# Editing a nanobody against dihydroneopterin aldolase

The target is dihydroneopterin aldolase from Pseudomonadota: MNNFRDNTSLDLNYGQINIKNLIVPWSIGVFSYEKNKPQRVRINLTLKTNWEVNNLQDKIEKVVSYSDIVEGIKSLSVNGHINLVETLAKNIADLCLDDARIYKVCISIEKLDVYENVESVGIQAEFSRKY

The starting nanobody, numbered sequentially rather than by an antibody scheme, is: QVQLQESGGGLVQAGGSLRLSCTVSGRTSDVYALGWFRQAAGKGREFVAAMSRTGILTYHTDSVKGRFTISKDSAKNTMYLQMNSLKPEDTAVYYCAHFEGISRARSPEDADNWGQGTQVTVSS

This is the structural model for those sequences.
């Protein structure tokens, strides 16, 4: 048994936070009939991040908080009407990029109530910091 | 380098109001979150309120919830702390600081830079 061999520190090669199938009522769309009632919007996020694996100390401030991101999305959802899903995607990306440790945000936004015979329509977008 | 300048402190009677300002200059692209902290005489700096750069996320310590409101004016690069229903225990030097993200903005040791502070004194 080699009890005296020191464990080495780890290198983090890749970090990712996922928020899957967040469904939020949202006032969204360009048509007048869309401005009077919210639609269900399904959001999927993949956040590329680096964290200090060897200095976490089991503390929330040492990692990117997915709870803060979900809360921010809910706050955006009650902040007035949005015409385009592209605008929503940019606003969510800006929220996520308010943390220096997130360098890439992959976003899927789907409107679930647009057509009876279509499950959803929407976009998928990827945002990165400029260097 | 990010520079922070607080203003708006002063002497006020209990129950009164003040609005503090924190003007941000320099490399403002390095700011991901802003926070207000306060330091009473003989004590460390304690968290009061914070906001993300976009203003979408805001947090307040329990003792100021409902009385203090954090906000911003992005055109002026200025964060505000509206302080209502002030109590003598709110007496402190108030500082603003910037952070790498909102989750870090509750811990004074995680601040990237601090302002010079502004005194708030609440009399009985």
């Amino acid at each position: 048994m080699n009890n005296f061999r020191d464990n080495t520190s780890l290198d983090l090669n890749y970090g990712q936070i996922n928020i899957k199938n967040l469904i939020v009522p949202w006032s969204i769309g360009v048509f007048s009939y869309e401005k009077n009632k919210p639609q269900r919007v399904r959001i999927n996020l993949t956040l590329k991040t680096n964290w200090e694996v060897n200095n976490l100390q089991d503390k929330i401030e040492k990692v990117v908080s997915y709870s803060d991101i979900v809360e921010g999305i809910k706050s955006l959802s009650v902040n007035g009407h949005i015409n385009l899903v592209e605008t929503l995607a940019k606003n969510i990306a800006d929220l996520c990029l308010d943390d220096a440790r997130i360098y890439k945000v992959c976003i899927s936004i789907e409107k679930l109530d647009v057509y009876e015979n279509v499950e959803s329509v929407g976009i998928q977008a990827e945002f990165s910091r400029k260097y | 380098q990010v520079q922070l300048q607080e203003s708006g402190g002063g002497l006020v009677q209990a129950g009164g109001s003040l609005r503090l300002s924190c003007t941000v200059s320099g490399r403002t692209s390095d700011v991901y979150a802003l926070g207000w902290f306060r330091q009473a005489a003989g004590k460390g700096r304690e968290f009061v309120a914070a906001m993300s750069r976009t203003g979408i996320l805001t947090y307040h310590t329990d003792s100021v919830k409902g009385r203090f409101t954090i906000s911003k004016d992005s055109a002026k690069n200025t964060m505000y702390l509206q302080m209502n229903s002030l109590k003598p225990e709110d007496t402190a030097v108030y500082y603003c600081a910037h952070f790498e993200g909102i989750s870090r903005a509750r811990s004074p040791e995680d601040a990237d830079n601090w302002g010079q502070g502004t005194q708030v004194t609440v009399s009985s």

All structures here are predicted, and changes in binding are judged by a computed interface score, not by experiment.

## The loops facing target Asp98 and Asp68

Round 1 puts threonine in place of Tyr32 in the binder's CDR1 and phenylalanine in place of Arg104 in its CDR3. The result is far inferior by the score, so the starting design remains the baseline, the best design so far. Tyr32 lies against target Asp98, Asp99, Ala100 and Arg129 and hydrogen-bonds to the last, while Arg104 sits near the similarly charged target Lys62 and Arg101. The edited binder cannot be placed reliably on the target, and either edit could be responsible.

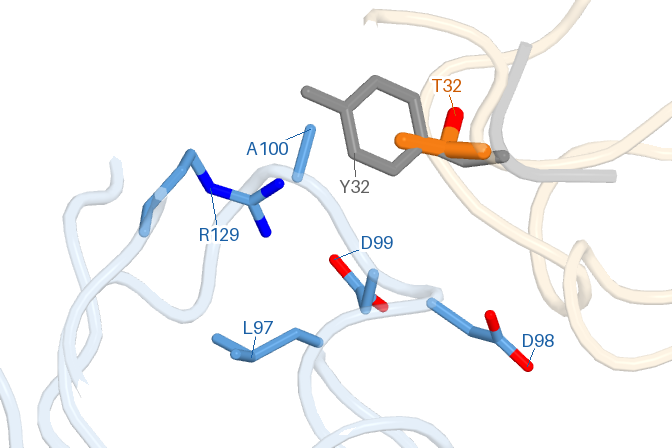
Threonine in place of binder Tyr32, with the old side chain gray, the new one orange and target residues, including Asp98, Asp99 and Arg129, blue. The close-ups each come from a single predicted structure, whose polar contacts are dashed; the discussion ignores those that don't recur across predictions.

Round 2 tries valine in place of both Thr54 and Leu57 in the binder's CDR2. By the score, this pair is far inferior to the baseline and is dropped. Thr54 touches target Asp94 and hydrogen-bonds to target Asp98 through both backbone and side chain, while Leu57 rests against target Asp68, Glu71, Gly72 and Leu95. Valine lacks threonine's hydroxyl and leucine's reach, but the prediction gives no trustworthy complex, and the two effects cannot be separated.

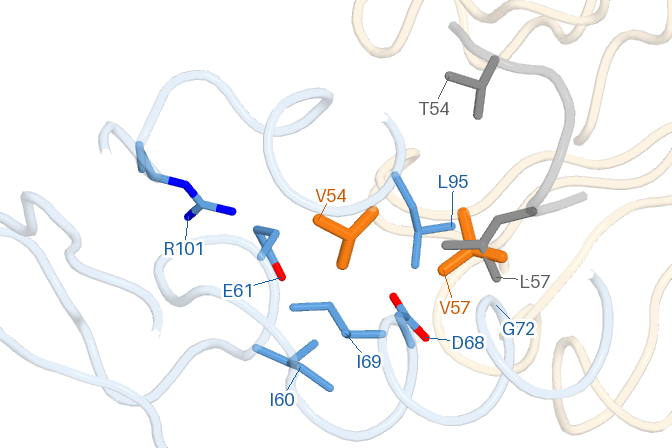
Valine in place of binder Leu57 and Thr54, with target residues including Asp68, Gly72 and Leu95.

Round 3 brings histidine in place of Tyr59 in CDR2 and isoleucine in place of Glu100 in CDR3. This design is superior by the score, and both edits enter the baseline. His59 keeps the hydrogen bond that tyrosine makes to target Asp68. Binder Ile100 preserves the backbone hydrogen bond and packing with target Ala100 and also leans on target Arg101, whose long hydrocarbon stem can suit a nonpolar neighbour.

Elsewhere, binder Arg53 and Ser103 gain hydrogen bonds to the backbones of target Leu97 and Val63, respectively, though Arg53 also comes near the positive target Arg129. Binder Leu57 and Ile102 lose some packing. This round alone cannot assign the gain to either edit.

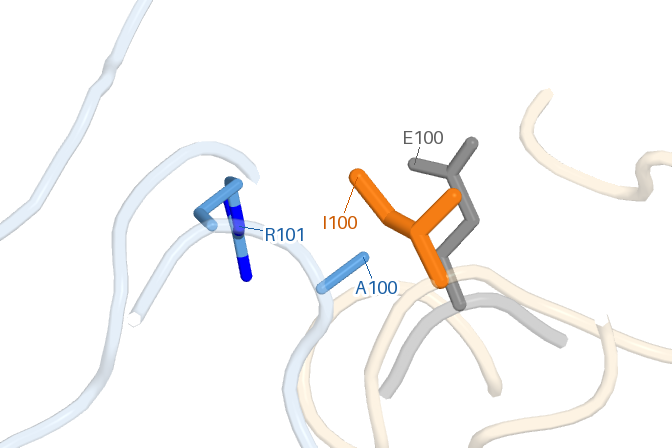
Isoleucine in place of binder Glu100, beside target Ala100 and Arg101.

In round 4, leucine in place of binder Tyr32 proves far inferior by the score, and tyrosine stays. In the baseline its ring spreads across target Asp98, Asp99, Ala100 and Arg129; with leucine, no dependable arrangement of the two proteins emerges. Hydrophobic bulk seems to be insufficient here. A flat ring with a polar tip may better match this largely charged surface.

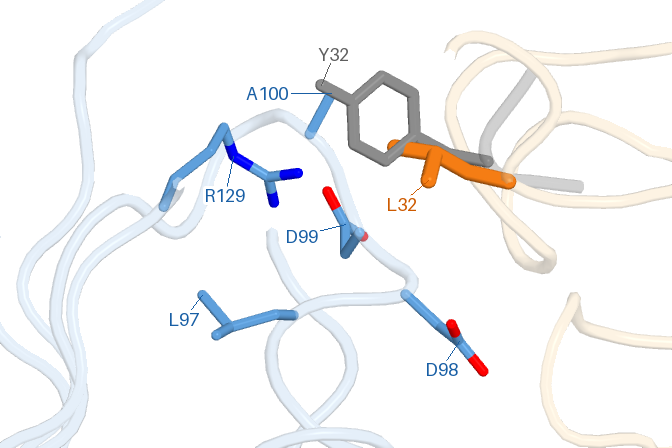
Leucine in place of binder Tyr32, with target Leu97 through Ala100 and Arg129.

## CDR3 near target Glu61 and Arg101

Round 5 sets serine in place of binder Arg104. The score rates it superior, and it is carried forward. Arginine hydrogen-bonds to the backbone of target Glu61 and touches target Lys62, but holds its positive charge close to target Arg101. Serine keeps the hydrogen bond while shedding the charge and the Lys62 contact.

Binder Arg106 and Glu109 now form salt bridges with target Asp68 and Lys59, respectively, and binder Ser107 settles against target Glu61, although binder Ile100 loses its packing with target Ala100. A reasonable inference is that removing a bulky, repelled side chain lets the rest of CDR3 sit more comfortably.

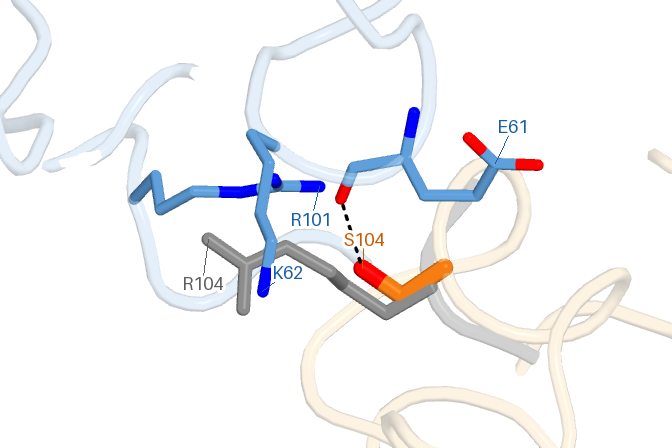
Serine in place of binder Arg104, near target Glu61, Lys62 and Arg101.

Round 6, with lysine in place of binder Gly101, is far inferior by the score and leaves the baseline as it is. The glycine only grazes target Asp98, Asp99 and Arg101, and the lysine variant has no reliable placement. Nearby aspartates might seem to invite a positive charge, but glycine can matter because it takes so little room and allows unusual backbone angles.

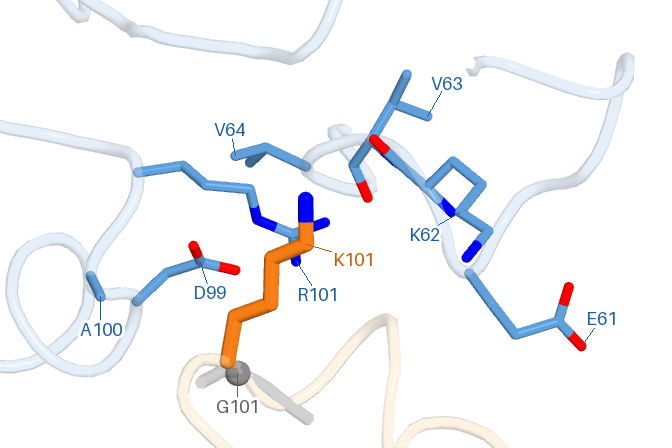
Lysine in place of binder Gly101, laid onto the baseline's pose, with target residues including Val64, Asp99 and Arg101.

## CDR2 and CDR1 near target Leu95 and Asp98

Round 7 uses alanine in place of binder Ile56. The score is about level with the baseline, which keeps isoleucine. The larger side chain touches Gly72, Leu76 and Leu95 on the target's helices, whereas alanine reaches only Leu95. This hydrophobic packing looks useful in the structure, yet it apparently adds little to predicted binding.

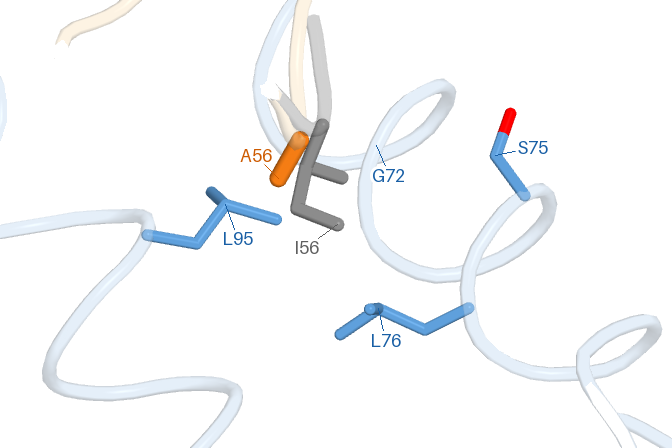
Alanine in place of binder Ile56, with target Gly72, Ser75, Leu76 and Leu95.

Valine in place of binder Tyr32 is the edit of round 8. It comes out far inferior by the score and is discarded. Tyrosine covers target Asp98, Asp99 and Ala100 in the current baseline, while valine retains only Asp98. Together with the leucine result, this suggests that the position needs the ring's length and breadth. Losing the ring could also account for round 1, although threonine is not tested alone there.

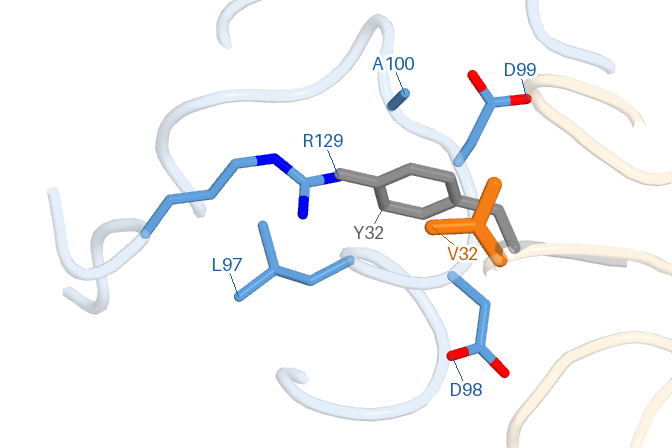
Valine in place of binder Tyr32, with target Leu97 through Ala100 and Arg129.

## CDR3 beside target Ala100

Round 9 restores glutamate in place of binder Ile100. The reversal is inferior by the score, so isoleucine remains. Both residues make the backbone hydrogen bond to target Ala100, but glutamate rests against Ala100 whereas isoleucine rests against target Arg101. Despite their opposite charges, the glutamate forms no salt bridge with that arginine. This single edit suggests that isoleucine contributes to the gain in round 3, perhaps through its packing, and leaves the contribution of His59 open.

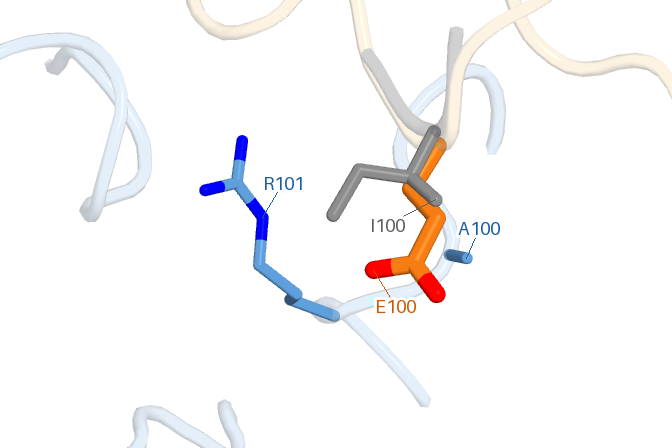
Glutamate in place of binder Ile100, beside target Ala100 and Arg101.

Round 10 puts phenylalanine in place of the same Ile100, giving a design far inferior by the score, which is set aside. The backbone hydrogen bond to target Ala100 and the packing against target Arg101 both persist, so the contacts do not explain the drop. One possibility is that a rigid ring fits this spot less well than a compact, branched side chain.

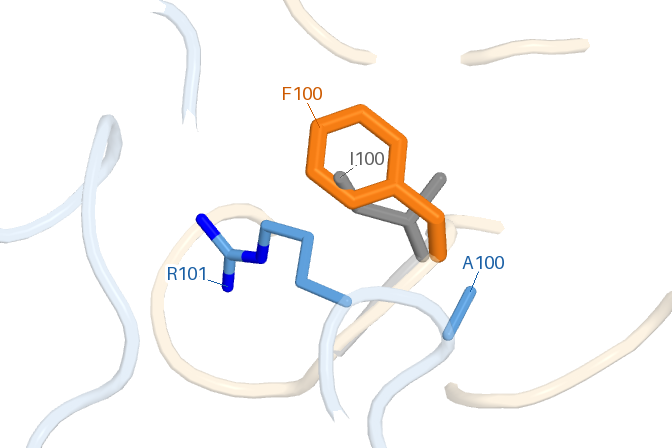
Phenylalanine in place of binder Ile100, beside target Ala100 and Arg101.

For round 11, the edit is arginine in place of binder Gly101. By the score it is far inferior, and glycine is retained. The baseline's light contact with target Asp98, Asp99 and Arg101 gives way to a complex too uncertain to interpret. Crowding or lost backbone freedom would fit both this result and the lysine one. Because both replacements are positive, so would repulsion from target Arg101.

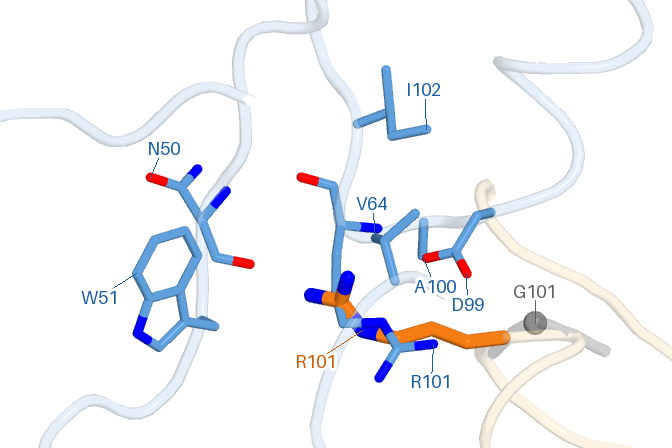
Arginine in place of binder Gly101, laid onto the baseline's pose, with target residues including Trp51, Val64, Asp99 and Arg101.

## CDR2 along the target's helices, and the edge of CDR1

Round 12 introduces arginine in place of binder Leu57. The variant is far inferior by the score and is not kept. Leucine lies against target Asp68 and Leu95. Arginine could in principle pair with the aspartate, but no convincing complex is predicted. A long, charged side chain may be hard to accommodate beside the nonpolar Leu95.

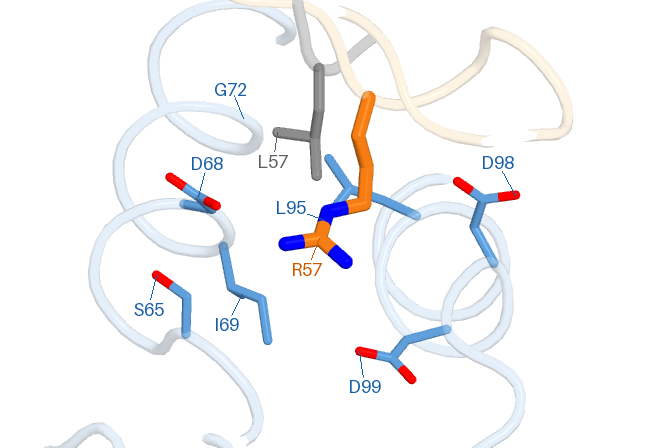
Arginine in place of binder Leu57, with target residues including Asp68, Gly72 and Leu95.

With tryptophan in place of binder Ile56, round 13 is essentially tied with the baseline by the score, and isoleucine stays. Tryptophan keeps contact with target Leu76 and Leu95, gives up Gly72 and adds Ser75 and Asn79. Farther away, binder Ile100 regains packing with target Ala100, and binder Glu109 loses its salt bridge to target Lys59. Since both alanine and tryptophan are tolerated, position 56 probably lies on a roomy margin of the interface.

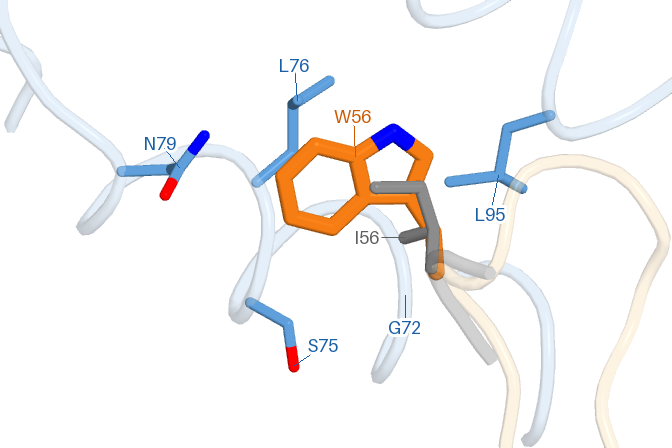
Tryptophan in place of binder Ile56, with target Gly72, Ser75, Leu76, Asn79 and Leu95.

Round 14 tests glutamate in place of binder Leu57. The score ranks it far inferior, so the baseline holds. Where leucine meets target Asp68 and Leu95, the glutamate variant cannot be positioned with any certainty. Repulsion from Asp68 may contribute, but it cannot explain the arginine result. The simpler inference is that this site tolerates charge of either sign poorly.

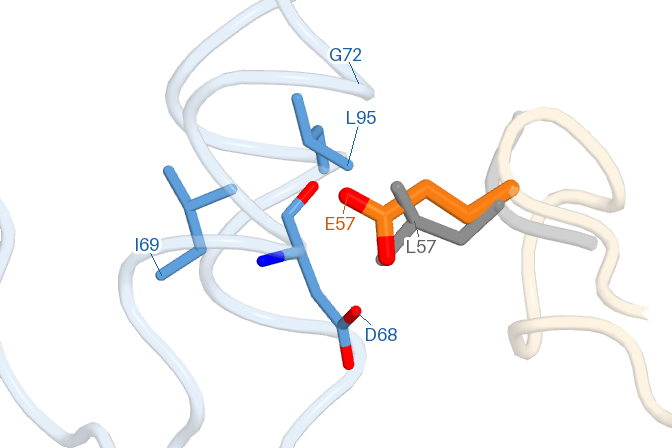
Glutamate in place of binder Leu57, laid onto the baseline's pose, with target Asp68, Ile69, Gly72 and Leu95.

Round 15 has glycine in place of binder Thr54. It is superior by the score and becomes the baseline. Glycine keeps the backbone hydrogen bond to target Asp98 but gives up threonine's side-chain hydrogen bond and its packing against target Asp94 and Asp98. Binder Ser52 also loses contact with Asp98, and binder Ile56 and Leu57 with target Leu95, while binder Ile100 regains packing with target Ala100.

These changes are mostly losses and do not explain the gain. Glycine may let CDR2 adopt a more relaxed turn while preserving the backbone bond. The valine of round 2, branched like threonine, would offer no such freedom.

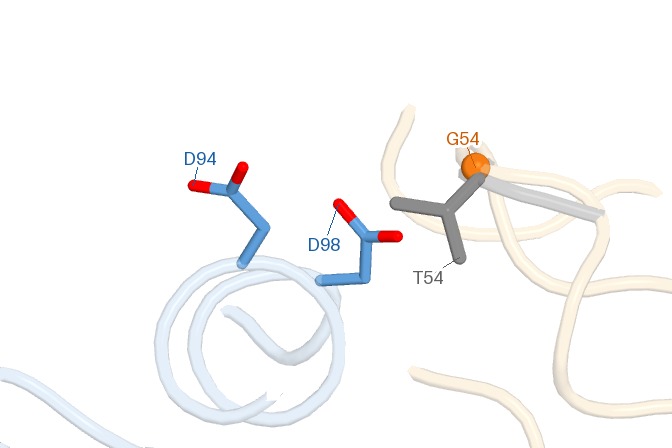
Glycine in place of binder Thr54, beside target Asp94 and Asp98.

Round 16 puts glutamate in place of Ser29 in the binder's CDR1. The score is practically unchanged, and the edit is not adopted. Neither residue makes a consistent contact with the target, which fits the neutral outcome. Binder Arg53 gains some packing against target Asp98 without evident benefit.

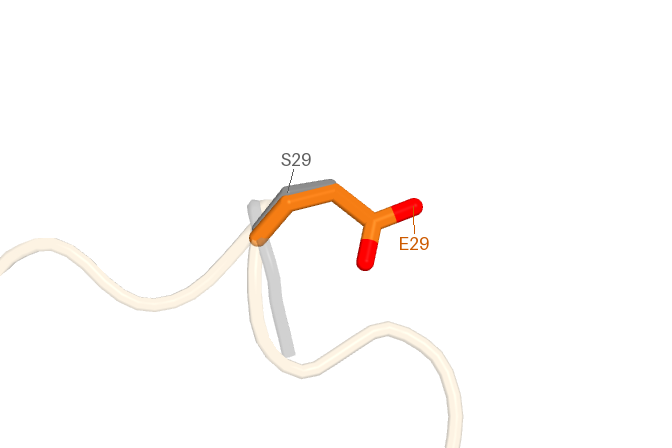
Glutamate in place of binder Ser29, with no target residue near enough to be drawn.

## The whole interface

The best design overall comes from round 15 and carries glycine in place of Thr54, histidine in place of Tyr59, isoleucine in place of Glu100 and serine in place of Arg104. It is far superior to the starting nanobody by the score, and its interface is predicted with moderate confidence.

Its sequence is: QVQLQESGGGLVQAGGSLRLSCTVSGRTSDVYALGWFRQAAGKGREFVAAMSRGGILTHHTDSVKGRFTISKDSAKNTMYLQMNSLKPEDTAVYYCAHFIGISSARSPEDADNWGQGTQVTVSS

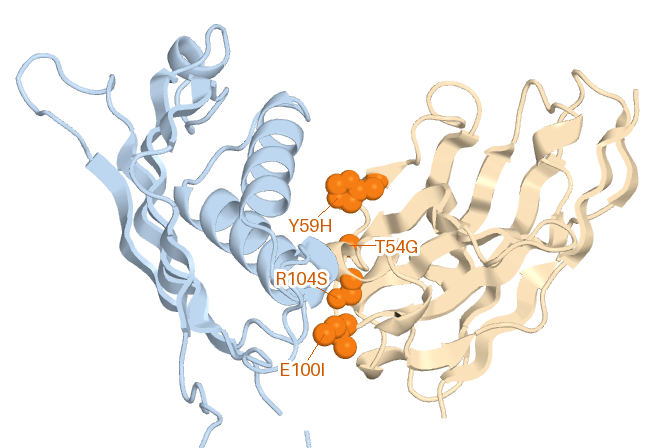
The whole final complex, with the target pale blue, the binder pale orange and the side chains that differ from the start as orange spheres.

The predictions favour a binder that fits closely around the target's Asp98 to Arg101 stretch. Binder position 32 does best with tyrosine's broad ring, and position 100 with isoleucine, which combines a backbone hydrogen bond to target Ala100 with compact packing against target Arg101. Glycine is favoured at binder positions 54 and 101, and small, neutral serine at 104. Leucine is the best-supported choice at 57, although its packing contacts are absent from the final model.

Polar contacts surround this core in the model: binder Arg53 with target Asp98, binder His59 and Arg106 with target Asp68, binder Ser103 with target Val63 and Arg101, and binder Asp110 with target Lys62. None is tested by a single edit, so their importance is uncertain. Binder position 56 accepts both small and large nonpolar side chains, and position 29 tolerates glutamate.

On the binder, the predictions argue against smaller aliphatic residues at 32, either charge at 57, glutamate or phenylalanine at 100, and long, positive side chains at 101 or 104, near the target's own Arg101.